Mutating a minibinder against a bacterial DUF721 domain-containing protein

The target is a bacterial DUF721 domain-containing protein.

Target sequence: MKPKKTDATPLGEALDKLLKRYKIADRVHEQVVLEQFERLMGTAFTQRAKAVKIEDGLLFLEVVNSVWRQELFYQKRNIIERINSALGEKIVREIVFR

Starting binder sequence: QSEPEVYIEFADYLIDKIEEIEEERDEDETEEEIIAKLKSAAQEFIARARRQGYDSEVLAALSSLANWIIRFVARELGLSLQ

Predicted starting complex, target first:
């Protein structure tokens, strides 16, 4: 955020703009993960687990059965690293397997 | 080259353009004019990505993402034309 010197706006207005910008950027970044999920992970992966939503860096994956849920849970850190490294931004911080 | 990184770069580029447009907004600008500026910025980025060697599949995905981002940001930022 870059407050303008000429604005001389109240601090509350500057902070509101900054908070709105961060929330929007986070939402857009998270949407990139969701829209590009199959491209990022491949169809073999998405046949077993689909991205449901992301909330504050918490990625919710719906997994087809308990066997695969256990398998993917073991790979959690690798999955997070693959997504974030591929995008060049730390968007996903944790995964919830459902 | 890292294809998926370009999606975040593009998203950030468009977010910055939207903030720039909002800060410099003329009270007479219509929503259509603002959207046209955003689409032009997106096309400019996509043209540069093409020159940098990104393939047509990535470029098409950037275009699709641009449409989503423009719609989303316009709704969430209140890019009302008042």
């Amino acid at each position: 955020m870059k407050p303008k010197k000429t604005d001389a706006t109240p601090l509350g207005e500057a902070l509101d703009k900054l908070l709105k910008r961060y929330k929007i950027a986070d939402r857009v970044h998270e949407q990139v993960v969701l829209e590009q999920f199959e491209r990022l992970m491949g169809t073999a992966f998405t046949q077993r687990a689909k991205a449901v939503k992301i909330e504050d860096g918490l990625l919710f994956l719906e997994v087809v059965n308990s066997v695969w849920r256990q398998e993917l849970f073991y790979q959690k850190r690798n999955i997070i690293e693959r997504i974030n490294s591929a995008l060049g931004e730390k968007i996903v911080r944790e995964i919830v397997f459902r | 080259q890292s294809e998926p990184e370009v999606y975040i770069e593009f998203a950030d580029y468009l977010i910055d353009k939207i903030e720039e447009i909002e800060e410099e907004r003329d009270e007479d600008e219509t929503e259509e004019e603002i959207i046209a500026k955003l689409k032009s910025a997106a096309q400019e980025f996509i043209a540069r990505a093409r020159r940098q060697g990104y393939d047509s599949e990535v470029l098409a995905a950037l275009s699709s993402l641009a449409n989503w981002i423009i719609r989303f940001v316009a709704r969430e930022l209140g890019l009302s034309l008042q």

All structures here are computer predictions, and every effect on binding is inferred from those models rather than measured.

The first mutant carries Asp12→Ser in the binder and is predicted to bind far worse than the starting design. Asp12, on the binder's first helix, hydrogen bonds to the target's His29, though it also lies near the like charge of the target's Glu89. With serine, no reliable complex emerges. Reaching His29 with a good acceptor probably matters more than relieving that repulsion. The starting design is kept.

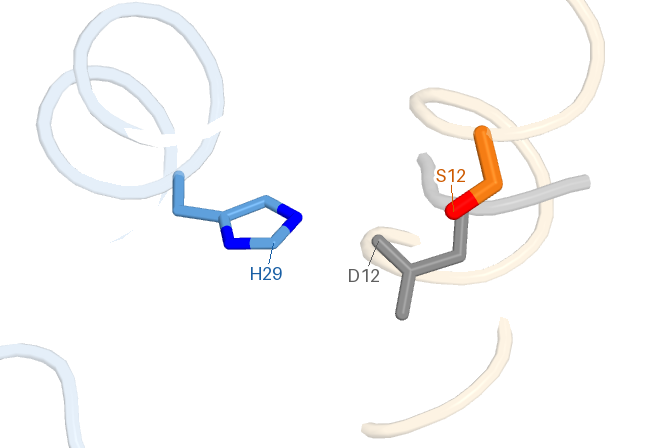
Asp12→Ser beside the target's His29, with the old side chain in gray, the new one in orange and target residues in blue. Dashes in these pictures mark polar contacts in a single prediction; the discussion ignores those that don't recur across predictions.

Pairing Ala11→Met with Asp12→Ser also gives far worse predicted binding. The binder's Ala11 only grazes the target's Val28, His29 and Val32, and the mutant finds no convincing placement. Since Ser12 does that much damage alone, all we learn about methionine is that it fails to rescue it. Both mutations are dropped.

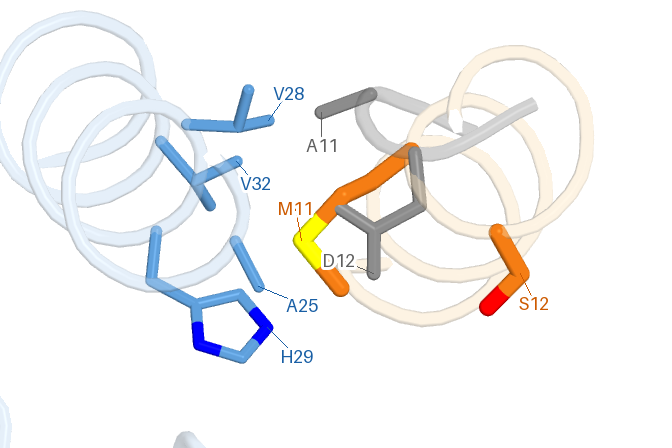
Ala11→Met and Asp12→Ser with the target's Ala25, Val28, His29 and Val32.

With Ile15→Phe and Glu23→Leu, the binder is predicted to bind much worse. Its Ile15 rests on the target's Ala25 and Val28, while its Glu23 has no lasting contact. The mutant cannot be placed with confidence and is discarded. An aromatic ring may be too bulky against those small side chains, but the two mutations are not tested separately.

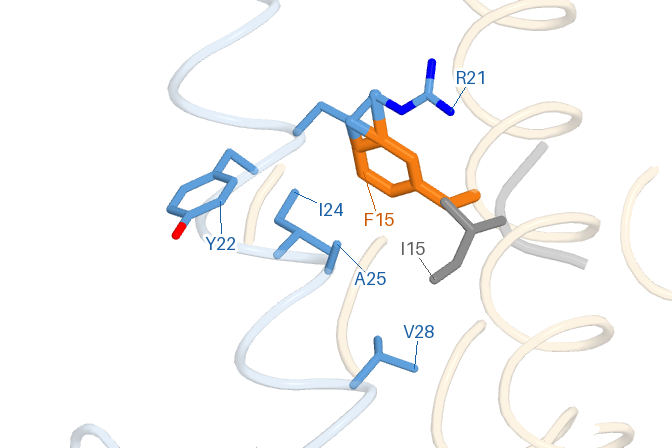
Ile15→Phe near the target's Ala25 and Val28.

Ser2→Gln together with Ile8→Arg is predicted to bind far worse. Ser2, in the binder's opening loop, hydrogen bonds to the backbone of the target's Ala86, and Ile8 sits against the target's His29, Val32 and Leu87. The mutant has no dependable binding mode. Pushing a charge into that largely nonpolar patch is the likelier problem, although Gln2 could contribute. Neither is kept.

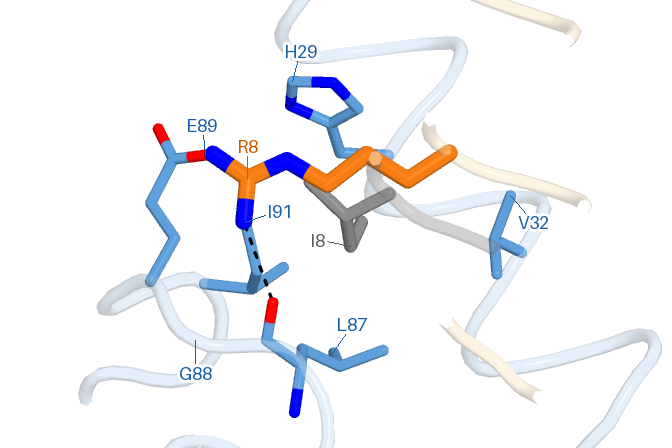
Ile8→Arg among the target's His29, Val32 and Leu87.

Glu57→Gln leaves predicted binding about the same. Glu57, on the binder's third helix, forms a salt bridge with the target's Arg39, and the neutral glutamine hydrogen bonds to that same arginine. A polar partner seems sufficient here, even though the binder's Ser2 also loses its bond to the target's Ala86. The starting design remains the best design so far.

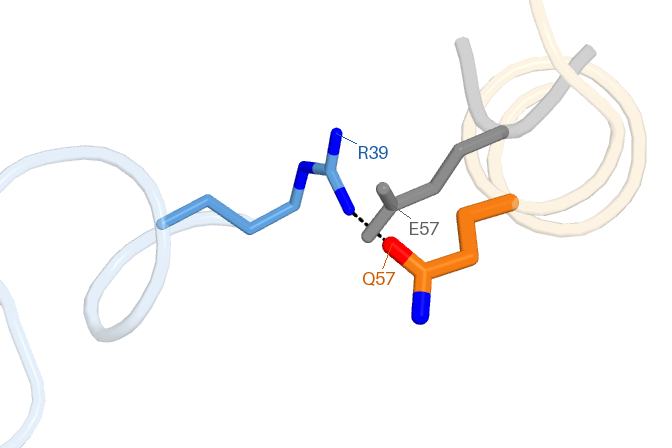
Glu57→Gln next to the target's Arg39.

The Glu19→Ala mutant is predicted to bind better. The binder's Glu19 lies against the target's Arg21 and forms a salt bridge with it, whereas alanine makes no consistent contact, and the Ser2 hydrogen bond disappears here too. These losses do not explain a gain. Alanine does favor helices, and exposed salt bridges are often worth little, but that is only a possible reason. This becomes the best design so far, and Ala19 is carried forward.

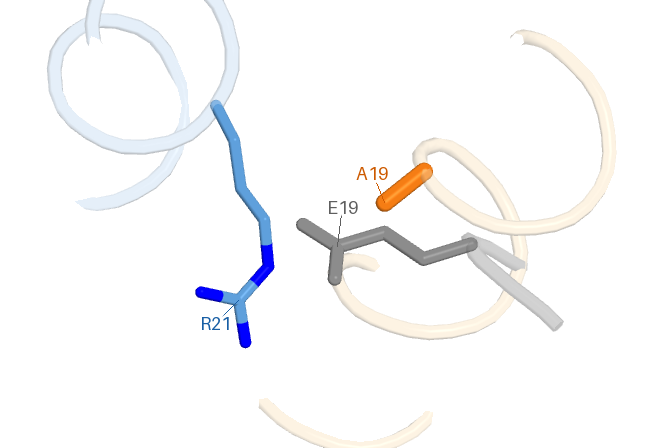
Glu19→Ala next to the target's Arg21.

On that background, Glu3→Ile is predicted to bind worse. Near the start of the first helix, the binder's Glu3 pairs with the target's Arg39. Isoleucine instead leans on the target's Gln36 and Leu40, the binder shifts, and its Ile8 comes away from the target's Val32. The new nonpolar contact apparently cannot replace the charge pair and the original seating, so Glu3 stays.

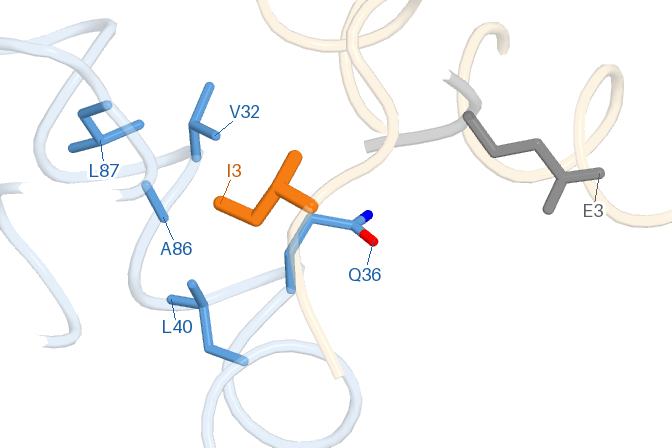
Glu3→Ile with the target's Val32, Gln36 and Leu40, the old binder superimposed on the new pose.

Ile8→Ser makes predicted binding far worse. Isoleucine covers the target's His29, Val32 and Leu87, and with serine no trustworthy complex forms. A short polar side chain presumably leaves that patch unfilled. This time the loss belongs to the binder's position 8 alone, and the mutation is rejected.

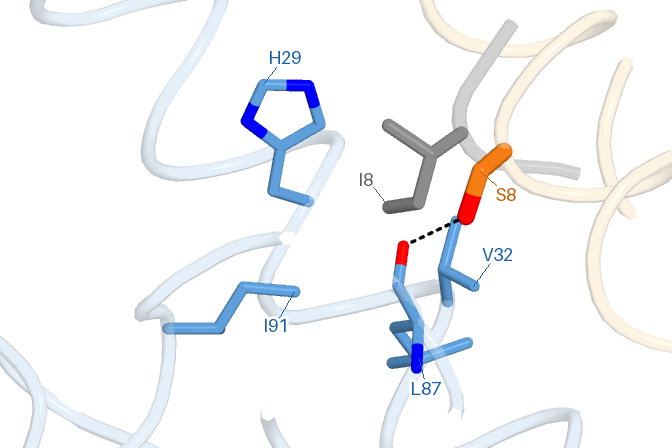
Ile8→Ser facing the target's His29, Val32 and Leu87.

A larger residue at the same site, Ile8→Phe, is predicted to bind worse, though less drastically. Phenylalanine touches the same target residues, His29, Val32 and Leu87, so the contacts alone do not account for the drop. A flat, rigid ring may simply fit less well than a branched aliphatic chain. Ile8 is retained.

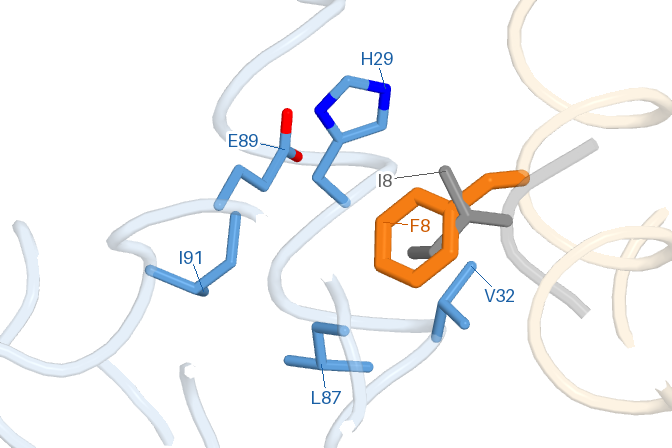
Ile8→Phe against the target's His29, Val32 and Leu87.

For Ala11→His, the prediction is much worse binding. The binder's alanine just brushes the target's Val28, His29 and Val32, and the histidine mutant has no credible docked position. Light contact evidently need not mean spare room: the helices may pass too closely here for a bulky, polar ring. Ala11 stays.

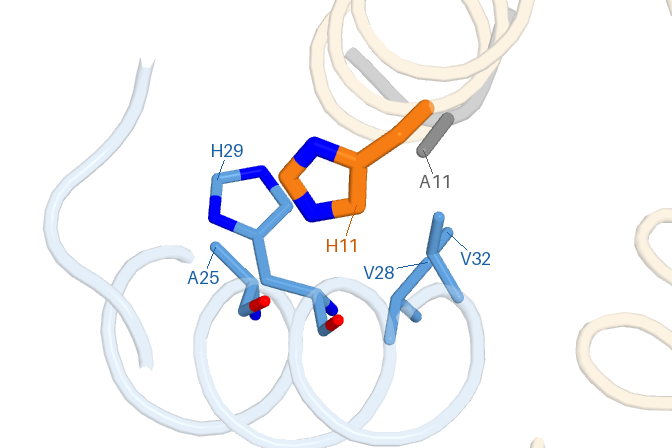
Ala11→His near the target's Val28, His29 and Val32, the mutant superimposed on the earlier design's pose.

The mutant with Tyr7→Val and Ser64→Arg is predicted to bind far better. On the binder's first helix, valine keeps the contacts that tyrosine makes with the target's Val32 and Gln36. On its third helix, Ser64 hardly reaches the target's Glu35, while the long, positive arginine forms a salt bridge with it. The binder's Glu3 also gains packing and a hydrogen bond with the target's Gln36, and its Pro4 now meets the target's Arg39. The smaller valine may let this end of the helix settle closer, but neither mutation can be credited alone. Both are carried forward in the new best design so far.

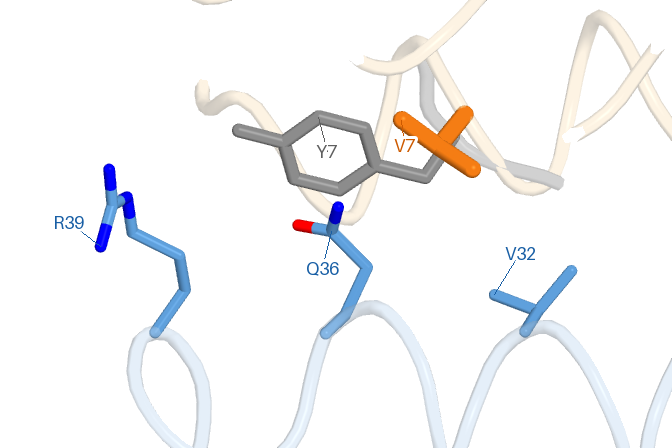
Tyr7→Val with the target's Val32, Gln36 and Arg39.

Changing those positions again, with Val7→Thr and Arg64→Ile, makes little difference to predicted binding. Threonine is shaped much like valine and holds the same contacts with the target's Val32 and Gln36. Isoleucine gives up the salt bridge and scarcely touches the target's Glu35, and the binder's Leu77 loses the target's Leu11 and Ala14. This suggests the Glu35 bridge is dispensable, unless threonine is compensating. Val7 and Arg64 remain.

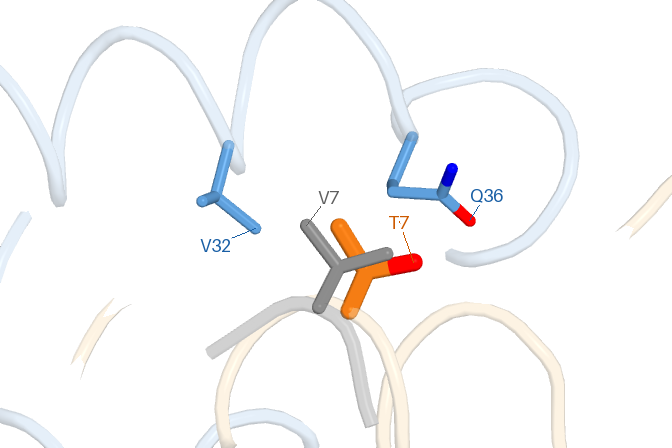
Val7→Thr against the target's Val32 and Gln36.

Ile8→Leu plus Ile69→Val is predicted to bind about as well as the best design so far. Leucine takes over the packing on the target's His29, Val32 and Leu87, and valine on the binder's third helix still reaches the target's Val28. The binder's Leu77 slips off the target's Ala14. Both sites appear to tolerate a similar aliphatic residue, but with no gain the pair is not adopted.

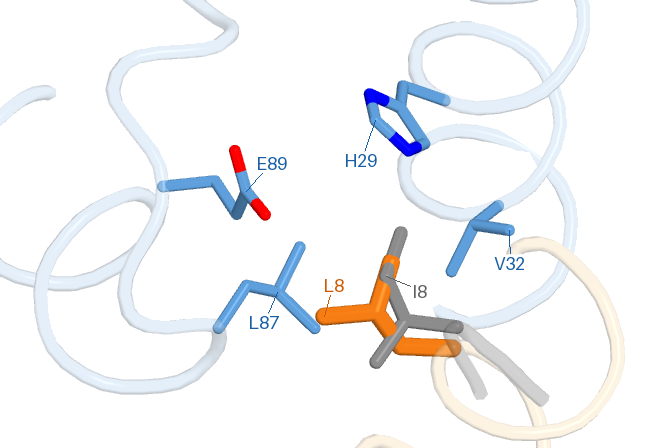
Ile8→Leu among the target's His29, Val32 and Leu87.

Trp68→Arg is predicted to bind far worse. From the binder's third helix, tryptophan spreads over the target's Arg27, Val28 and Gln31 and hydrogen bonds to Gln31. Arginine lies along the target's Gln31, Leu34 and Glu35 instead, forming a salt bridge with Glu35. The binder moves, gaining a bridge from its Asp16 to the target's Arg21 but pulling its Glu22 off the target's Leu15 and Leu19. The added charge pairs seem a poor substitute for a broad ring that seats the helix, and Trp68 is kept.

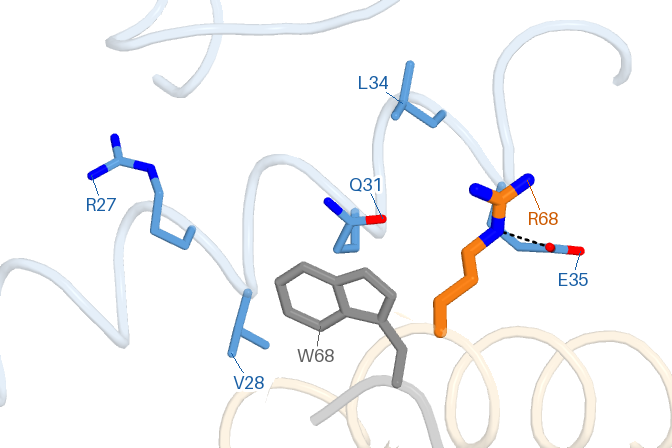
Trp68→Arg with the target's Arg27, Val28, Gln31, Leu34 and Glu35.

Combining Glu3→His with Glu22→Ser gives worse predicted binding. Histidine still touches and hydrogen bonds to the target's Arg39, but the salt bridge and the contacts with the target's Gln36 are gone. At the other end of the binder's first helix, serine avoids the like charge of the target's Asp16 and keeps contact with the target's Leu15, yet no longer reaches its Leu19. Either mutation could be responsible, though the result agrees with the earlier cost of replacing Glu3. Both are dropped.

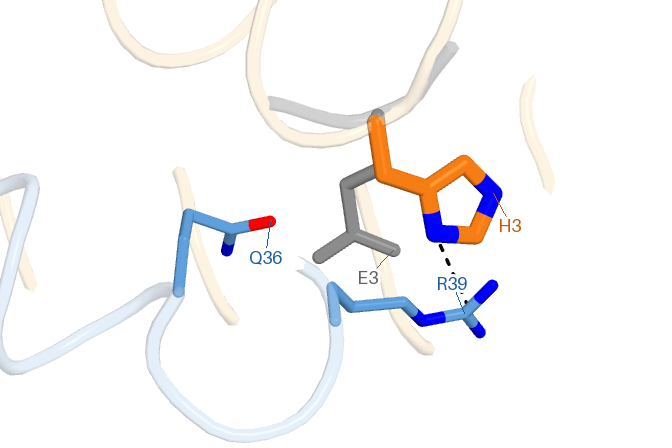
Glu3→His beside the target's Gln36 and Arg39.

The binder is predicted to bind worse with Ile8→Gly and Ile18→Leu. Glycine loses the target's His29 and Leu87 and barely meets its Val32, while Leu18 keeps contact with the target's Leu19 and adds its Ile24. The emptied patch at position 8 is the more plausible cause. The drop is milder than with serine, perhaps because this background holds on better elsewhere. Neither mutation is kept.

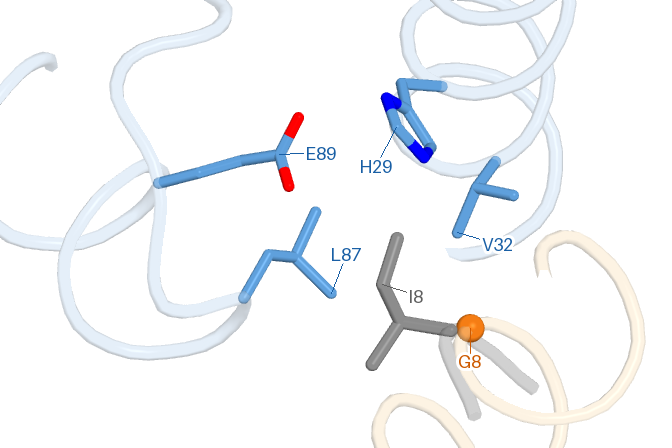
Ile8→Gly opposite the target's His29, Val32 and Leu87.

Predicted binding is essentially unchanged by Leu65→Met and Glu76→Arg, both on the binder's third helix. Methionine preserves leucine's packing on the target's Gln31 and Val32 and extends to its Glu35. Glu76 rests on the target's Leu18 and Tyr22, but arginine finds no stable partner. The binder's Arg25 also lets go of the target's Thr9 and Leu11, and its Phe72 leaves the target's Leu18. Those contacts may count for little, or methionine may offset them. The best design so far stands.

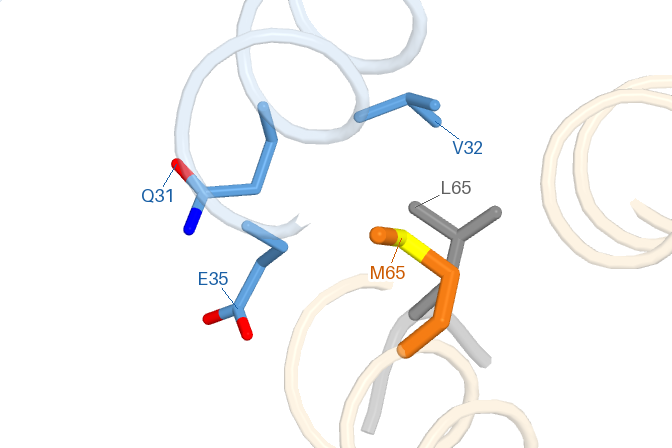
Leu65→Met with the target's Gln31, Val32 and Glu35.

With Trp68→Pro and Glu76→Asp, predicted binding is far worse. Of tryptophan's partners on the target, proline touches only Gln31, without the hydrogen bond. The shorter aspartate leaves the target's Leu18 and Tyr22 and merely skims its Arg27. The binder shifts, and despite some new contacts, its Ile8 loses the target's His29 and Val32. Proline removes the ring and tends to disrupt helices, making it the main suspect, although Asp76 is not tested alone. The pair is rejected.

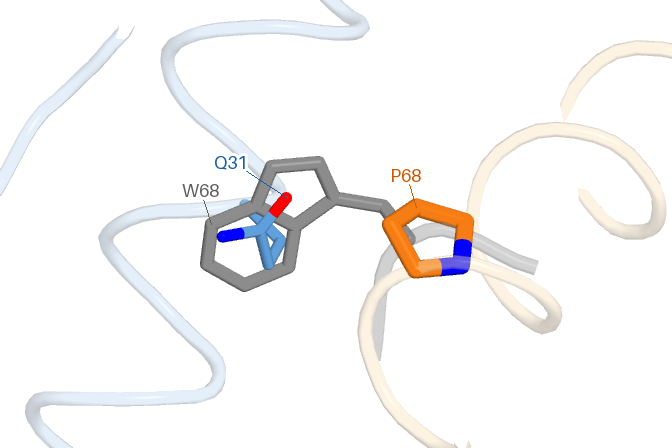
Trp68→Pro near the target's Gln31, the old binder superimposed on the new pose.

The best design overall carries Tyr7→Val, Glu19→Ala and Ser64→Arg. It is predicted to bind far better than the starting design, and its modelled interface is a confident one.

Final binder sequence: QSEPEVVIEFADYLIDKIAEIEEERDEDETEEEIIAKLKSAAQEFIARARRQGYDSEVLAALSRLANWIIRFVARELGLSLQ

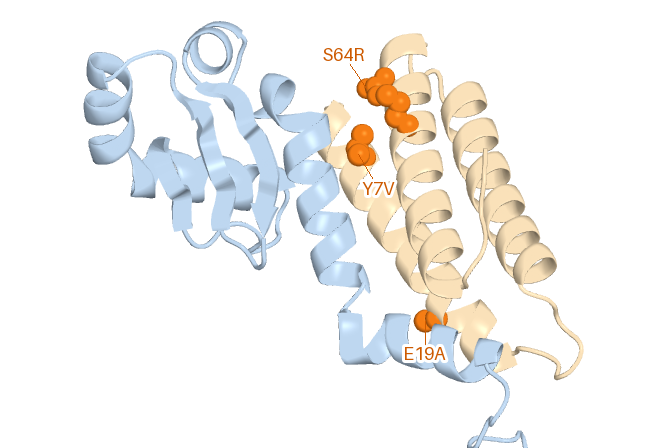
The whole final complex, with the target in pale blue, the binder in pale orange and the side chains that differ from the start as orange spheres.

For this target, the predictions favor a binder whose first and third helices fit closely around the target's Val28, His29, Gln31 and Val32. Binder position 8 wants a medium aliphatic side chain, isoleucine or leucine, and position 68 wants tryptophan's broad ring. Asp12 should stay as the partner for the target's His29, and Glu3 as the partner for its Arg39. Alanine suits position 11, and isoleucine is the safer choice at 15.

The models also favor alanine over glutamate at binder position 19, and a compact, beta-branched residue at 7, tested only alongside arginine or isoleucine at 64. They leave some freedom at 57, which accepts glutamine, and at 65 and 69, where similar nonpolar residues are tolerated in paired mutants.

What they disfavor is a tiny, polar, charged or aromatic residue at position 8, a bulky one at 11, and arginine or proline at 68. Adding salt bridges is no dependable route to better predicted binding here, especially when it costs the central packing.